Scientist: An exposed phenylalanine sits among lysines on a helix of our target, bacterial molybdenum cofactor biosynthesis protein B. A 66-residue minibinder is modelled against that helix.

The target sequence is: MIKVGILSVSDTRKKDTDRSGEVIRRLLAKDRFEVCEYDVVRDEKNQIKKFLIKYADAFKVDLVLTTGGTGIGPRDVTPEATREIIEKEVCGIAELIRAKGYRKAKTAVLSRGVAGVRKGTLIVNLPGSPKGAKESLGFILDILEHSIEMLRGGGH

The starting binder is: SRRFRERYRRLLRRFLRVVEANPGKSVKDLFTELLFAYIDRSGIPPSREDADLLSRVYQALRRARR

Predicted starting complex, target first:
């Protein structure tokens, strides 16, 4: 069982209106994943960082999926927040998301999402839209279980 | 270690007082408020020792409410 935290980053959405968070939860509704934590926060770098630290350090989830804040807009800071708290960047995950996303829409090259490891937790940024989040998670879903297994085997 | 145990006991005592004073609020929400205040004072990100400390405090608070 893989413990998952979902962090939606949006200035406007709340838990009851967050379609992207709902889509992610539905995709993870399998025996392999258990969504233990879910929050919606504003596009504020320090707030995003504090929630990521809560999930990774205090709650010790295996996987954090963020949605939103990955574009090139002035309030898009999720990649910066993530980079400031991860210990190892896992560039290949973000590259795969963009490469497969590009086949559906050339604008995927504008996504600035990252993936990385903090302690025992893998953190992956997903796009903010429900469609983007669903597609991106789908591109990597089959490797997430193996990725967590590798992280557990490499942990001390 | 003696330093880790002292830090743990001090932090747990502080958080317990808040949890006990707020029986109608969830432990998770209270812990989140206190954690965020702690991070703001100590600077981000926490060390590995601090991460272990925070995790142990949270679990203890959950058990205390139950």
């Amino acid at each position: 069982m893989i413990k998952v935290g979902i962090l939606s980053v949006s200035d406007t959405r709340k838990k009851d209106t967050d379609r992207s968070g709902e889509v992610i939860r539905r995709l993870l509704a399998k025996d392999r994943f258990e969504v233990c934590e879910y929050d919606v926060v504003r596009d504020e770098k320090n707030q995003i960082k504090k929630f990521l630290i809560k999930y990774a350090d205090a709650f010790k989830v295996d996987l954090v999926l963020t949605t939103g804040g990955t574009g090139i807009g002035p309030r898009d800071v999720t990649p910066e927040a993530t980079r400031e708290i991860i210990e190892k960047e896992v560039c290949g995950i973000a590259e795969l998301i963009r490469a497969k996303g590009y086949r559906k829409a050339k604008t995927a090259v504008l996504s600035r999402g990252v993936a990385g490891v903090r302690k025992g937790t893998l953190i992956v940024n997903l796009p903010g839209s429900p469609k983007g989040a669903k597609e991106s998670l789908g591109f990597i879903l089959d490797i997430l279980e193996h990725s967590i297994e590798m992280l557990r085997g490499g942990g001390h | 270690s003696r330093r880790f145990r002292e830090r743990y006991r001090r932090l747990l005592r502080r958080f317990l007082r808040v949890v006990e004073a707020n029986p109608g609020k969830s432990v998770k929400d209270l812990f989140t408020e206190l954690l965020f205040a702690y991070i703001d004072r100590s600077g981000i990100p926490p060390s590995r020792e601090d991460a272990d400390l925070l995790s142990r405090v949270y679990q203890a608070l959950r058990r205390a409410r139950r």

Colleague: Every structure here, and every gain, loss or lack of change in binding, is computed rather than measured.

Scientist: Each round makes a mutation in the running best, initially the starting binder. What does F36Y, in its second helix, do?

Colleague: It is predicted to impair binding greatly. F36 rests against the target's K50 and F51, whereas the tyrosine variant has no reliable bound arrangement. Tyrosine adds only a hydroxyl, so this spot may tolerate little extra bulk or polarity.

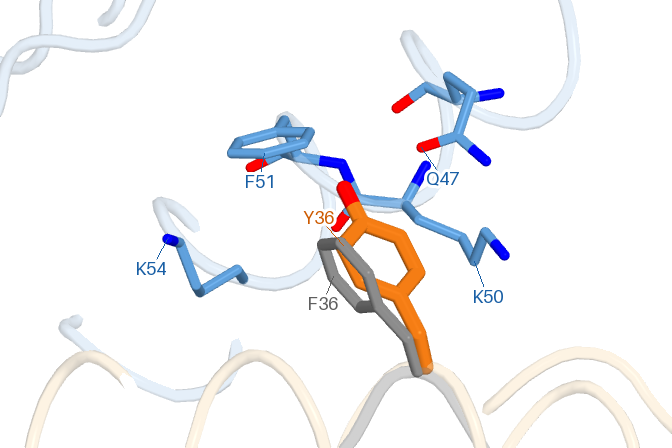
F36Y on the earlier design's pose, with the old side chain gray, the new one orange and target Q47, K50, F51 and K54 blue. In every panel, a dashed line is a polar contact in that particular model; the text follows the consensus of the predictions, so the two can differ.

Scientist: What about F36E at the same position?

Colleague: That too is predicted to impair binding severely, and the binder cannot be placed with confidence. Glutamate could in principle pair with target K50, but it probably cannot replace a ring lying against F51 and the lysine's hydrocarbon stem.

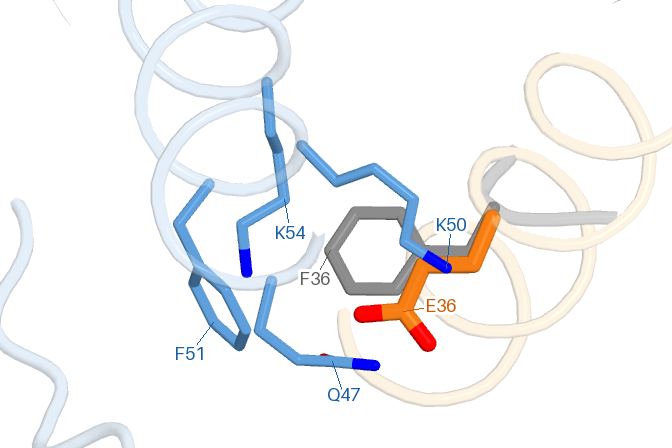
F36E on the earlier pose, beside target Q47, K50, F51 and K54.

Scientist: How does L30V, also in the second helix, fare?

Colleague: It is predicted to improve binding greatly, and it joins the running best. Neither leucine nor valine makes lasting contact with the target, so the contacts do not explain the gain. The smaller side chain might change how the binder's own helices settle together.

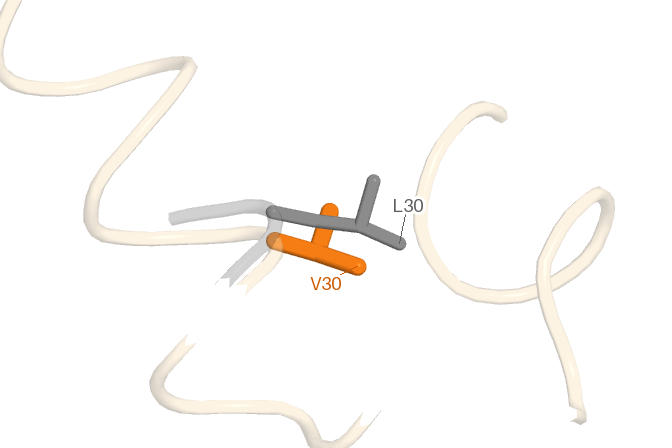
L30V, with no target residue near enough to draw.

Scientist: With V30 in place, what does D40Y do?

Colleague: The prediction is strongly impaired binding. D40, on the binder's second helix, forms a salt bridge with target K50. Tyrosine removes the negative charge, which may be why no convincing complex emerges.

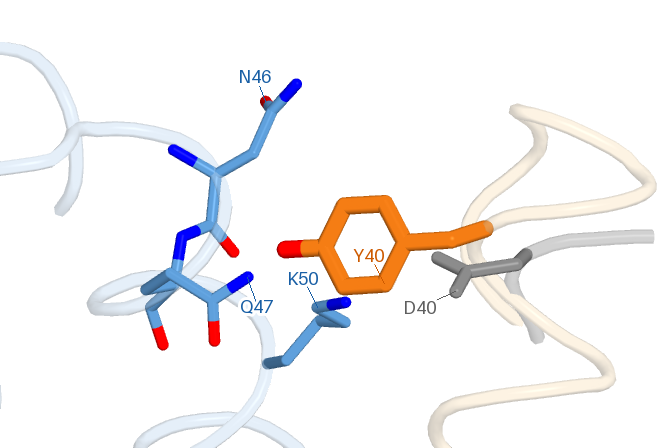
D40Y on the earlier pose, near target N46, Q47 and K50.

Scientist: And L35V, along the same helix?

Colleague: It is predicted to impair binding sharply. L35 lies against target K54, while the valine variant's placement is uncertain. Valine is still hydrophobic, but it is shorter and branches nearer the backbone, so it may fail to reach the lysine's stem.

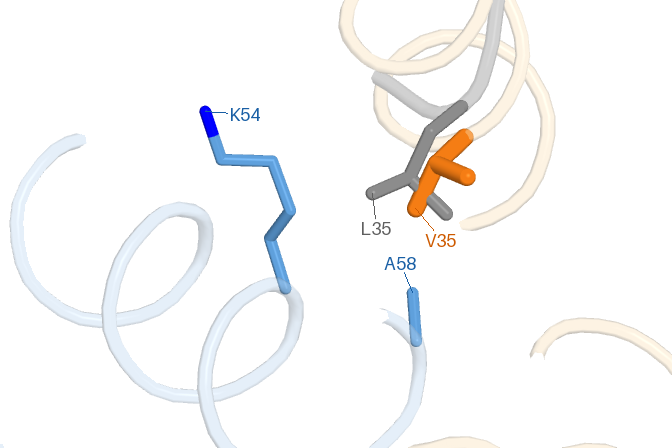
L35V with target K54 and A58.

Scientist: What happens with T32Q?

Colleague: Predicted binding is heavily impaired. T32, in the binder's second helix, both hydrogen-bonds to target K54 and nestles against it. With glutamine there is no dependable fit. Although it can form hydrogen bonds too, its longer side chain may put the polar group in an unsuitable place.

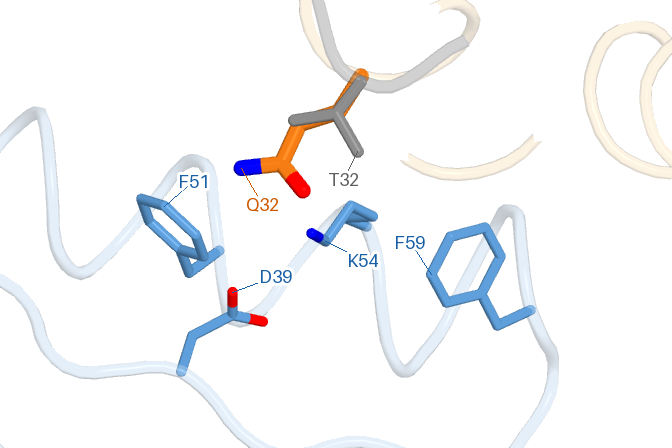
T32Q on the earlier pose, among target D39, F51, K54 and F59.

Scientist: Back at binder position 40, how does D40W do?

Colleague: It is predicted to impair binding greatly, leaving the docking unresolved. Like tyrosine, tryptophan cannot reproduce the salt bridge to target K50. Both add bulk while removing charge, so these rounds cannot separate the two possible causes.

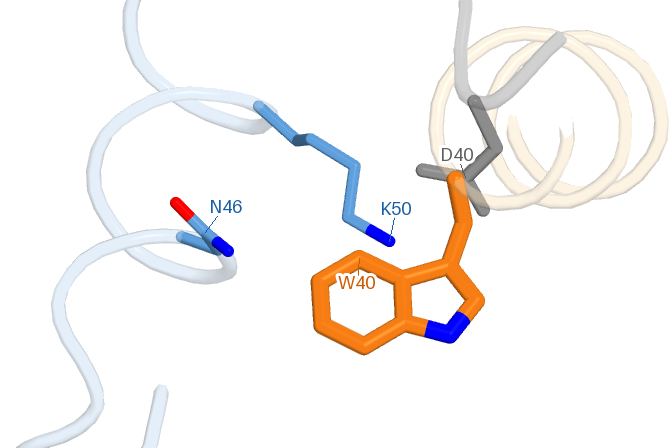
D40W on the earlier pose, next to target N46 and K50.

Scientist: What does the round with F36D show?

Colleague: A large predicted impairment of binding. No trustworthy arrangement replaces the one in which F36 meets target K50 and F51. As with glutamate, the likely lesson is that a nearby lysine does not make an acid a good substitute for nonpolar surface.

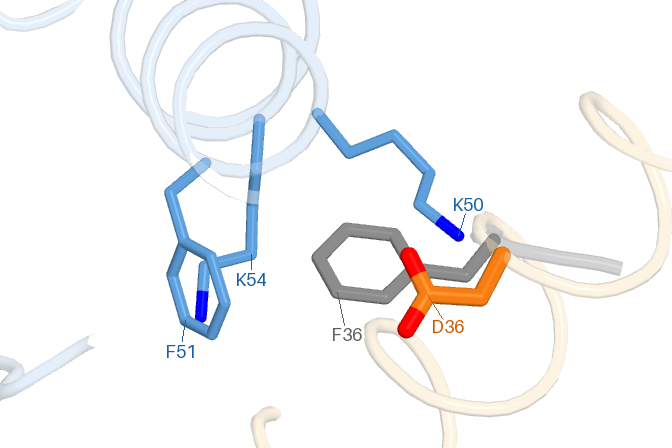
F36D on the earlier pose, facing target K50, F51 and K54.

Scientist: What about P46I, in the loop between the binder's second and third helices?

Colleague: Predicted binding is essentially unchanged, so the running best keeps proline. Isoleucine preserves the contact with target I53 and adds a backbone hydrogen bond to target K119, while binder I44 gains contact with I53. The additions bring no clear benefit.

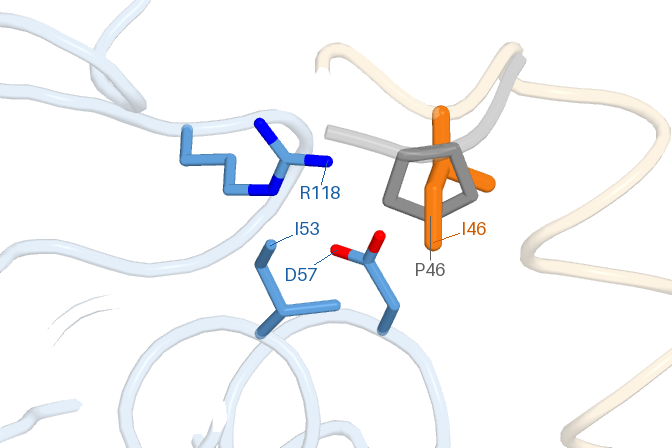
P46I with target I53, D57 and R118.

Scientist: And R48Q, in the third helix?

Colleague: This is predicted to improve binding, and it is carried forward with V30. R48 pairs with target E87 in the starting model, but in the L30V design its notable feature is a positive charge close to target K119. Neutral glutamine rests against that lysine instead, plausibly relieving repulsion.

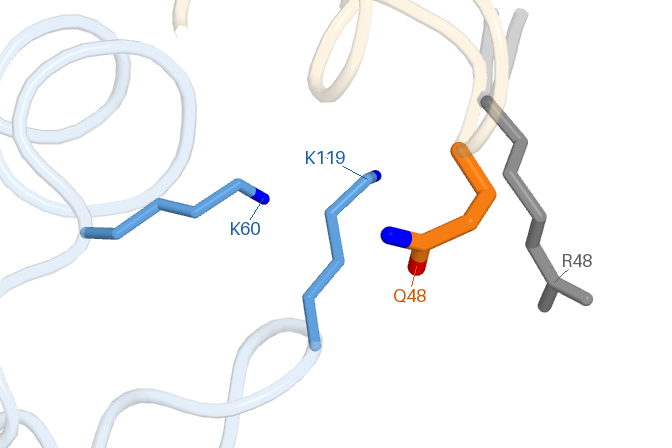
R48Q beside target K60 and K119.

Scientist: What does S47Q do next door, in the binder's loop?

Colleague: It is predicted to impair binding. Serine and glutamine each only graze target K119. Elsewhere, binder L54 gains contact with target A58, and binder D40 loses its packing against target K50. These shifts offer no clear explanation, and serine stays.

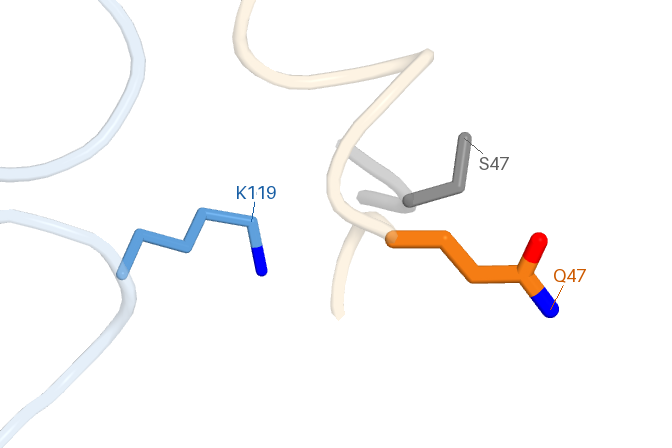
S47Q near target K119.

Scientist: How does A51E fare?

Colleague: Binding is predicted to be severely impaired. A51, on the binder's third helix, tucks against target D57 and K119, and the glutamate variant finds no well-defined fit. A longer, acidic side chain probably crowds this spot and may repel D57.

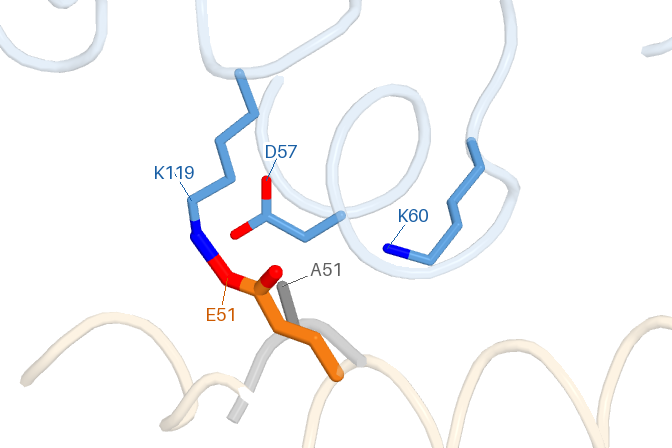
A51E with target D57, K60 and K119.

Scientist: Returning to the loop, what about P46Y?

Colleague: It is predicted to impair binding. In the running best, P46 touches target I53 and makes backbone hydrogen bonds to R118 and K119. Tyrosine retains only the bond to K119, while binder I44 and P45 take over I53 and R118. Binder L54 gains packing, but F36, D40 and Q48 each lose some against target lysines, suggesting that the large ring shifts the wider interface.

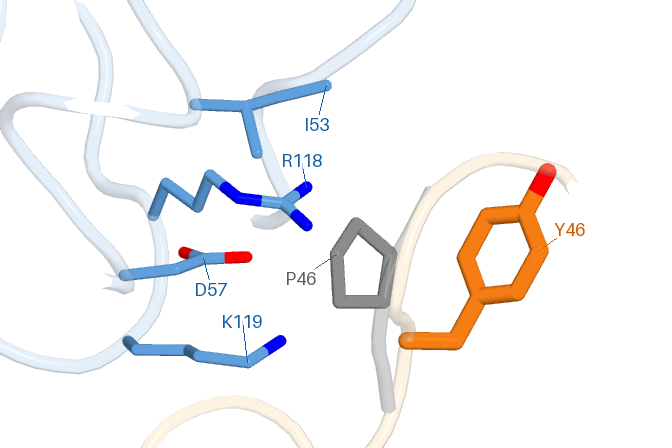
P46Y among target I53, D57, R118 and K119.

Scientist: What is the outcome for F36W?

Colleague: It is predicted to impair binding greatly. Tryptophan meets target K50, F51 and K54, just as phenylalanine does in the running best, though binder D40 loses packing against K50. The contacts alone hardly explain so large a drop. Together with the tyrosine and acid results, it suggests a need for phenylalanine's particular size and nonpolar character.

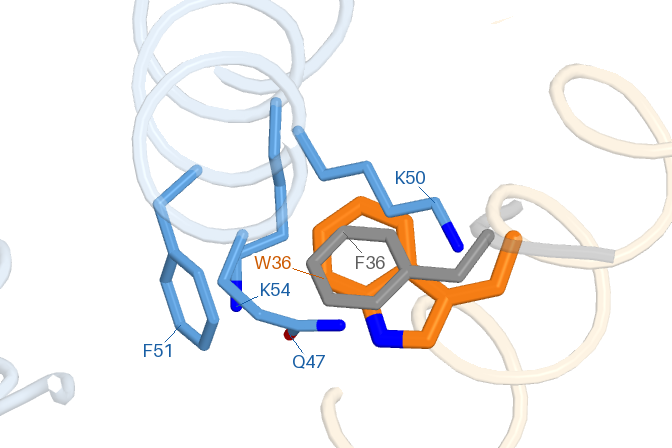
F36W against target Q47, K50, F51 and K54.

Scientist: And D52A, in the third helix?

Colleague: The models point to strongly impaired binding. D52 forms a salt bridge with target K60, whereas alanine makes no persistent contact. The backbone hydrogen bond from binder P46 to target R118 also disappears. The charge pair probably helps anchor this helix.

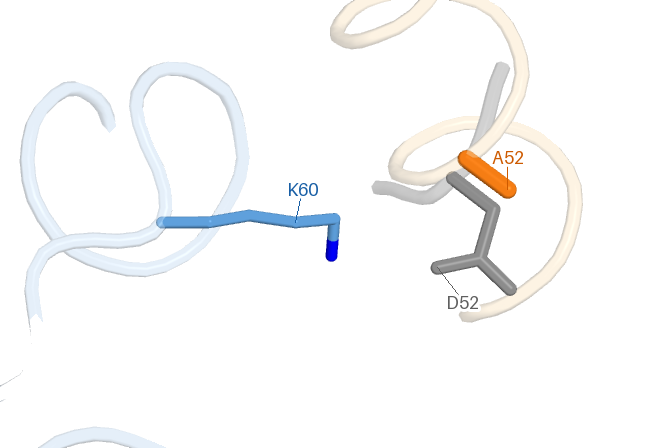
D52A opposite target K60.

Scientist: What does D52I do there?

Colleague: It is also predicted to impair binding greatly. Isoleucine loses the bridge to target K60 and finds no stable partner, and binder D40 loses packing against target K50. Since small and larger nonpolar residues both fare badly, the missing charge is the likeliest cause.

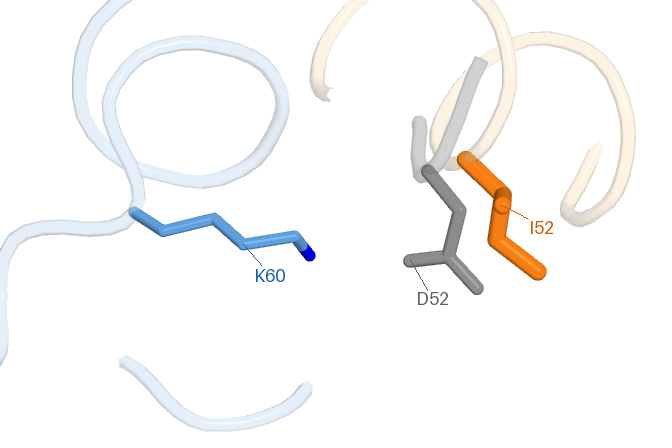
D52I with target K60.

Scientist: How about Y58I, further along that helix?

Colleague: A large impairment of binding is predicted. Both side chains touch F59, the target's exposed phenylalanine. Binder R62 gains contact with F59 and a salt bridge to target E37, but binder K28 leaves F59, D40 loses packing against target K50, and P46 loses its bond to target R118. A broad ring may cover F59 in a way that isoleucine cannot.

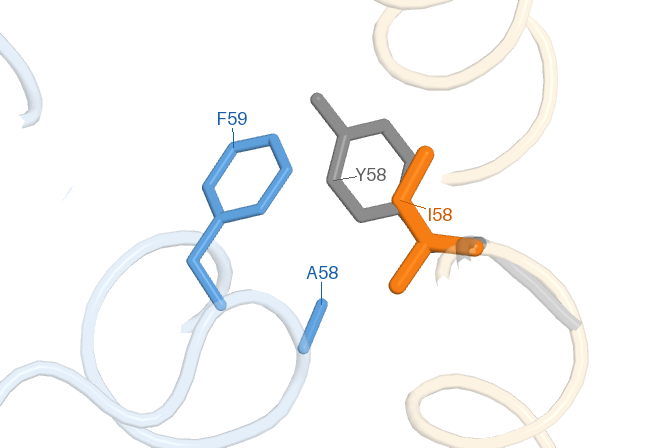
Y58I beside target A58 and F59.

Scientist: What happens in the loop with P46A?

Colleague: It is predicted to improve binding and enters the running best. Alanine merely brushes target K119, giving up proline's contact with I53 and its backbone hydrogen bonds, and binder D40 loses packing against target K50. However, binder I44 now meets target I53 and I85, and binder P45 makes a backbone hydrogen bond to target R118. Tyrosine produces some of these shifts too, but only alanine brings in I85. With isoleucine neutral and tyrosine unfavorable, a small residue may let the loop settle best.

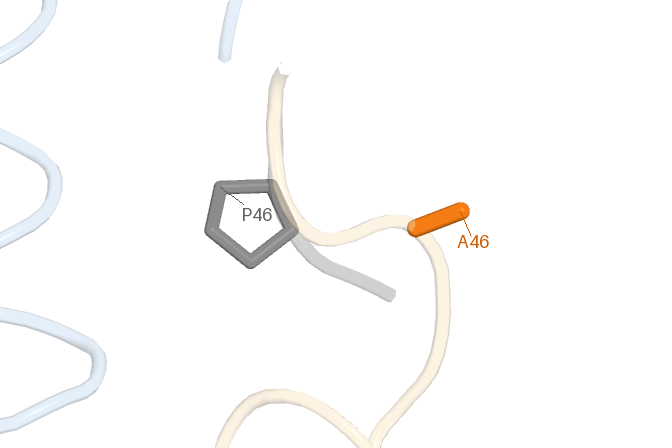
P46A, with the old binder laid onto the new pose and no target residue near enough to draw.

Scientist: Which design comes out best overall?

Colleague: The one carrying L30V, R48Q and P46A. Together they are predicted to improve binding greatly over the start, and the interface is modelled with confidence.

Its sequence is: SRRFRERYRRLLRRFLRVVEANPGKSVKDVFTELLFAYIDRSGIPASQEDADLLSRVYQALRRARR

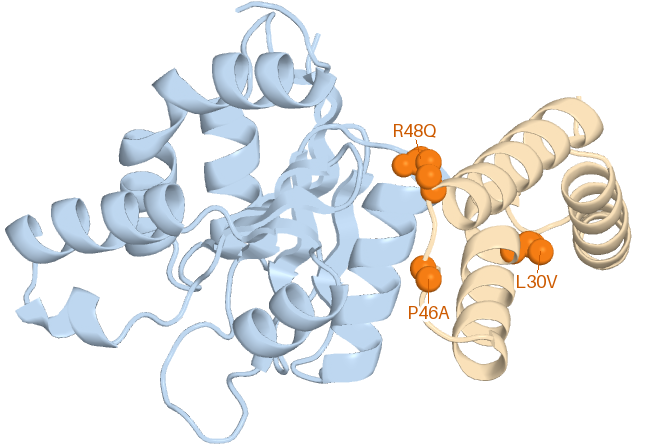
The whole final complex, with the target pale blue, the binder pale orange and the side chains changed by L30V, P46A and R48Q as orange spheres.

Scientist: So what does this target want from a binder?

Colleague: The predictions favor closely fitted nonpolar side chains along the target's helix, with acids placed to meet its lysines. On the binder's second helix, that means phenylalanine at 36 against target K50 and F51, leucine at 35 and threonine at 32 against K54, and aspartate at 40 paired with K50. On the third helix, it means alanine at 51 beside target D57, aspartate at 52 paired with K60, and tyrosine at 58 on F59. Binder K28, F31, I39, I44, P45, L54 and S55 also form the modelled interface, though no round tests them.

Away from that core, the predictions favor valine at binder position 30, a small residue at 46, serine over glutamine at 47, and neutral glutamine at 48 near target K119. They argue against acids or larger rings at 36, glutamine at 32, valine at 35, glutamate at 51 and isoleucine at 58, and against trading either aspartate for an aromatic or nonpolar residue of the kinds tried.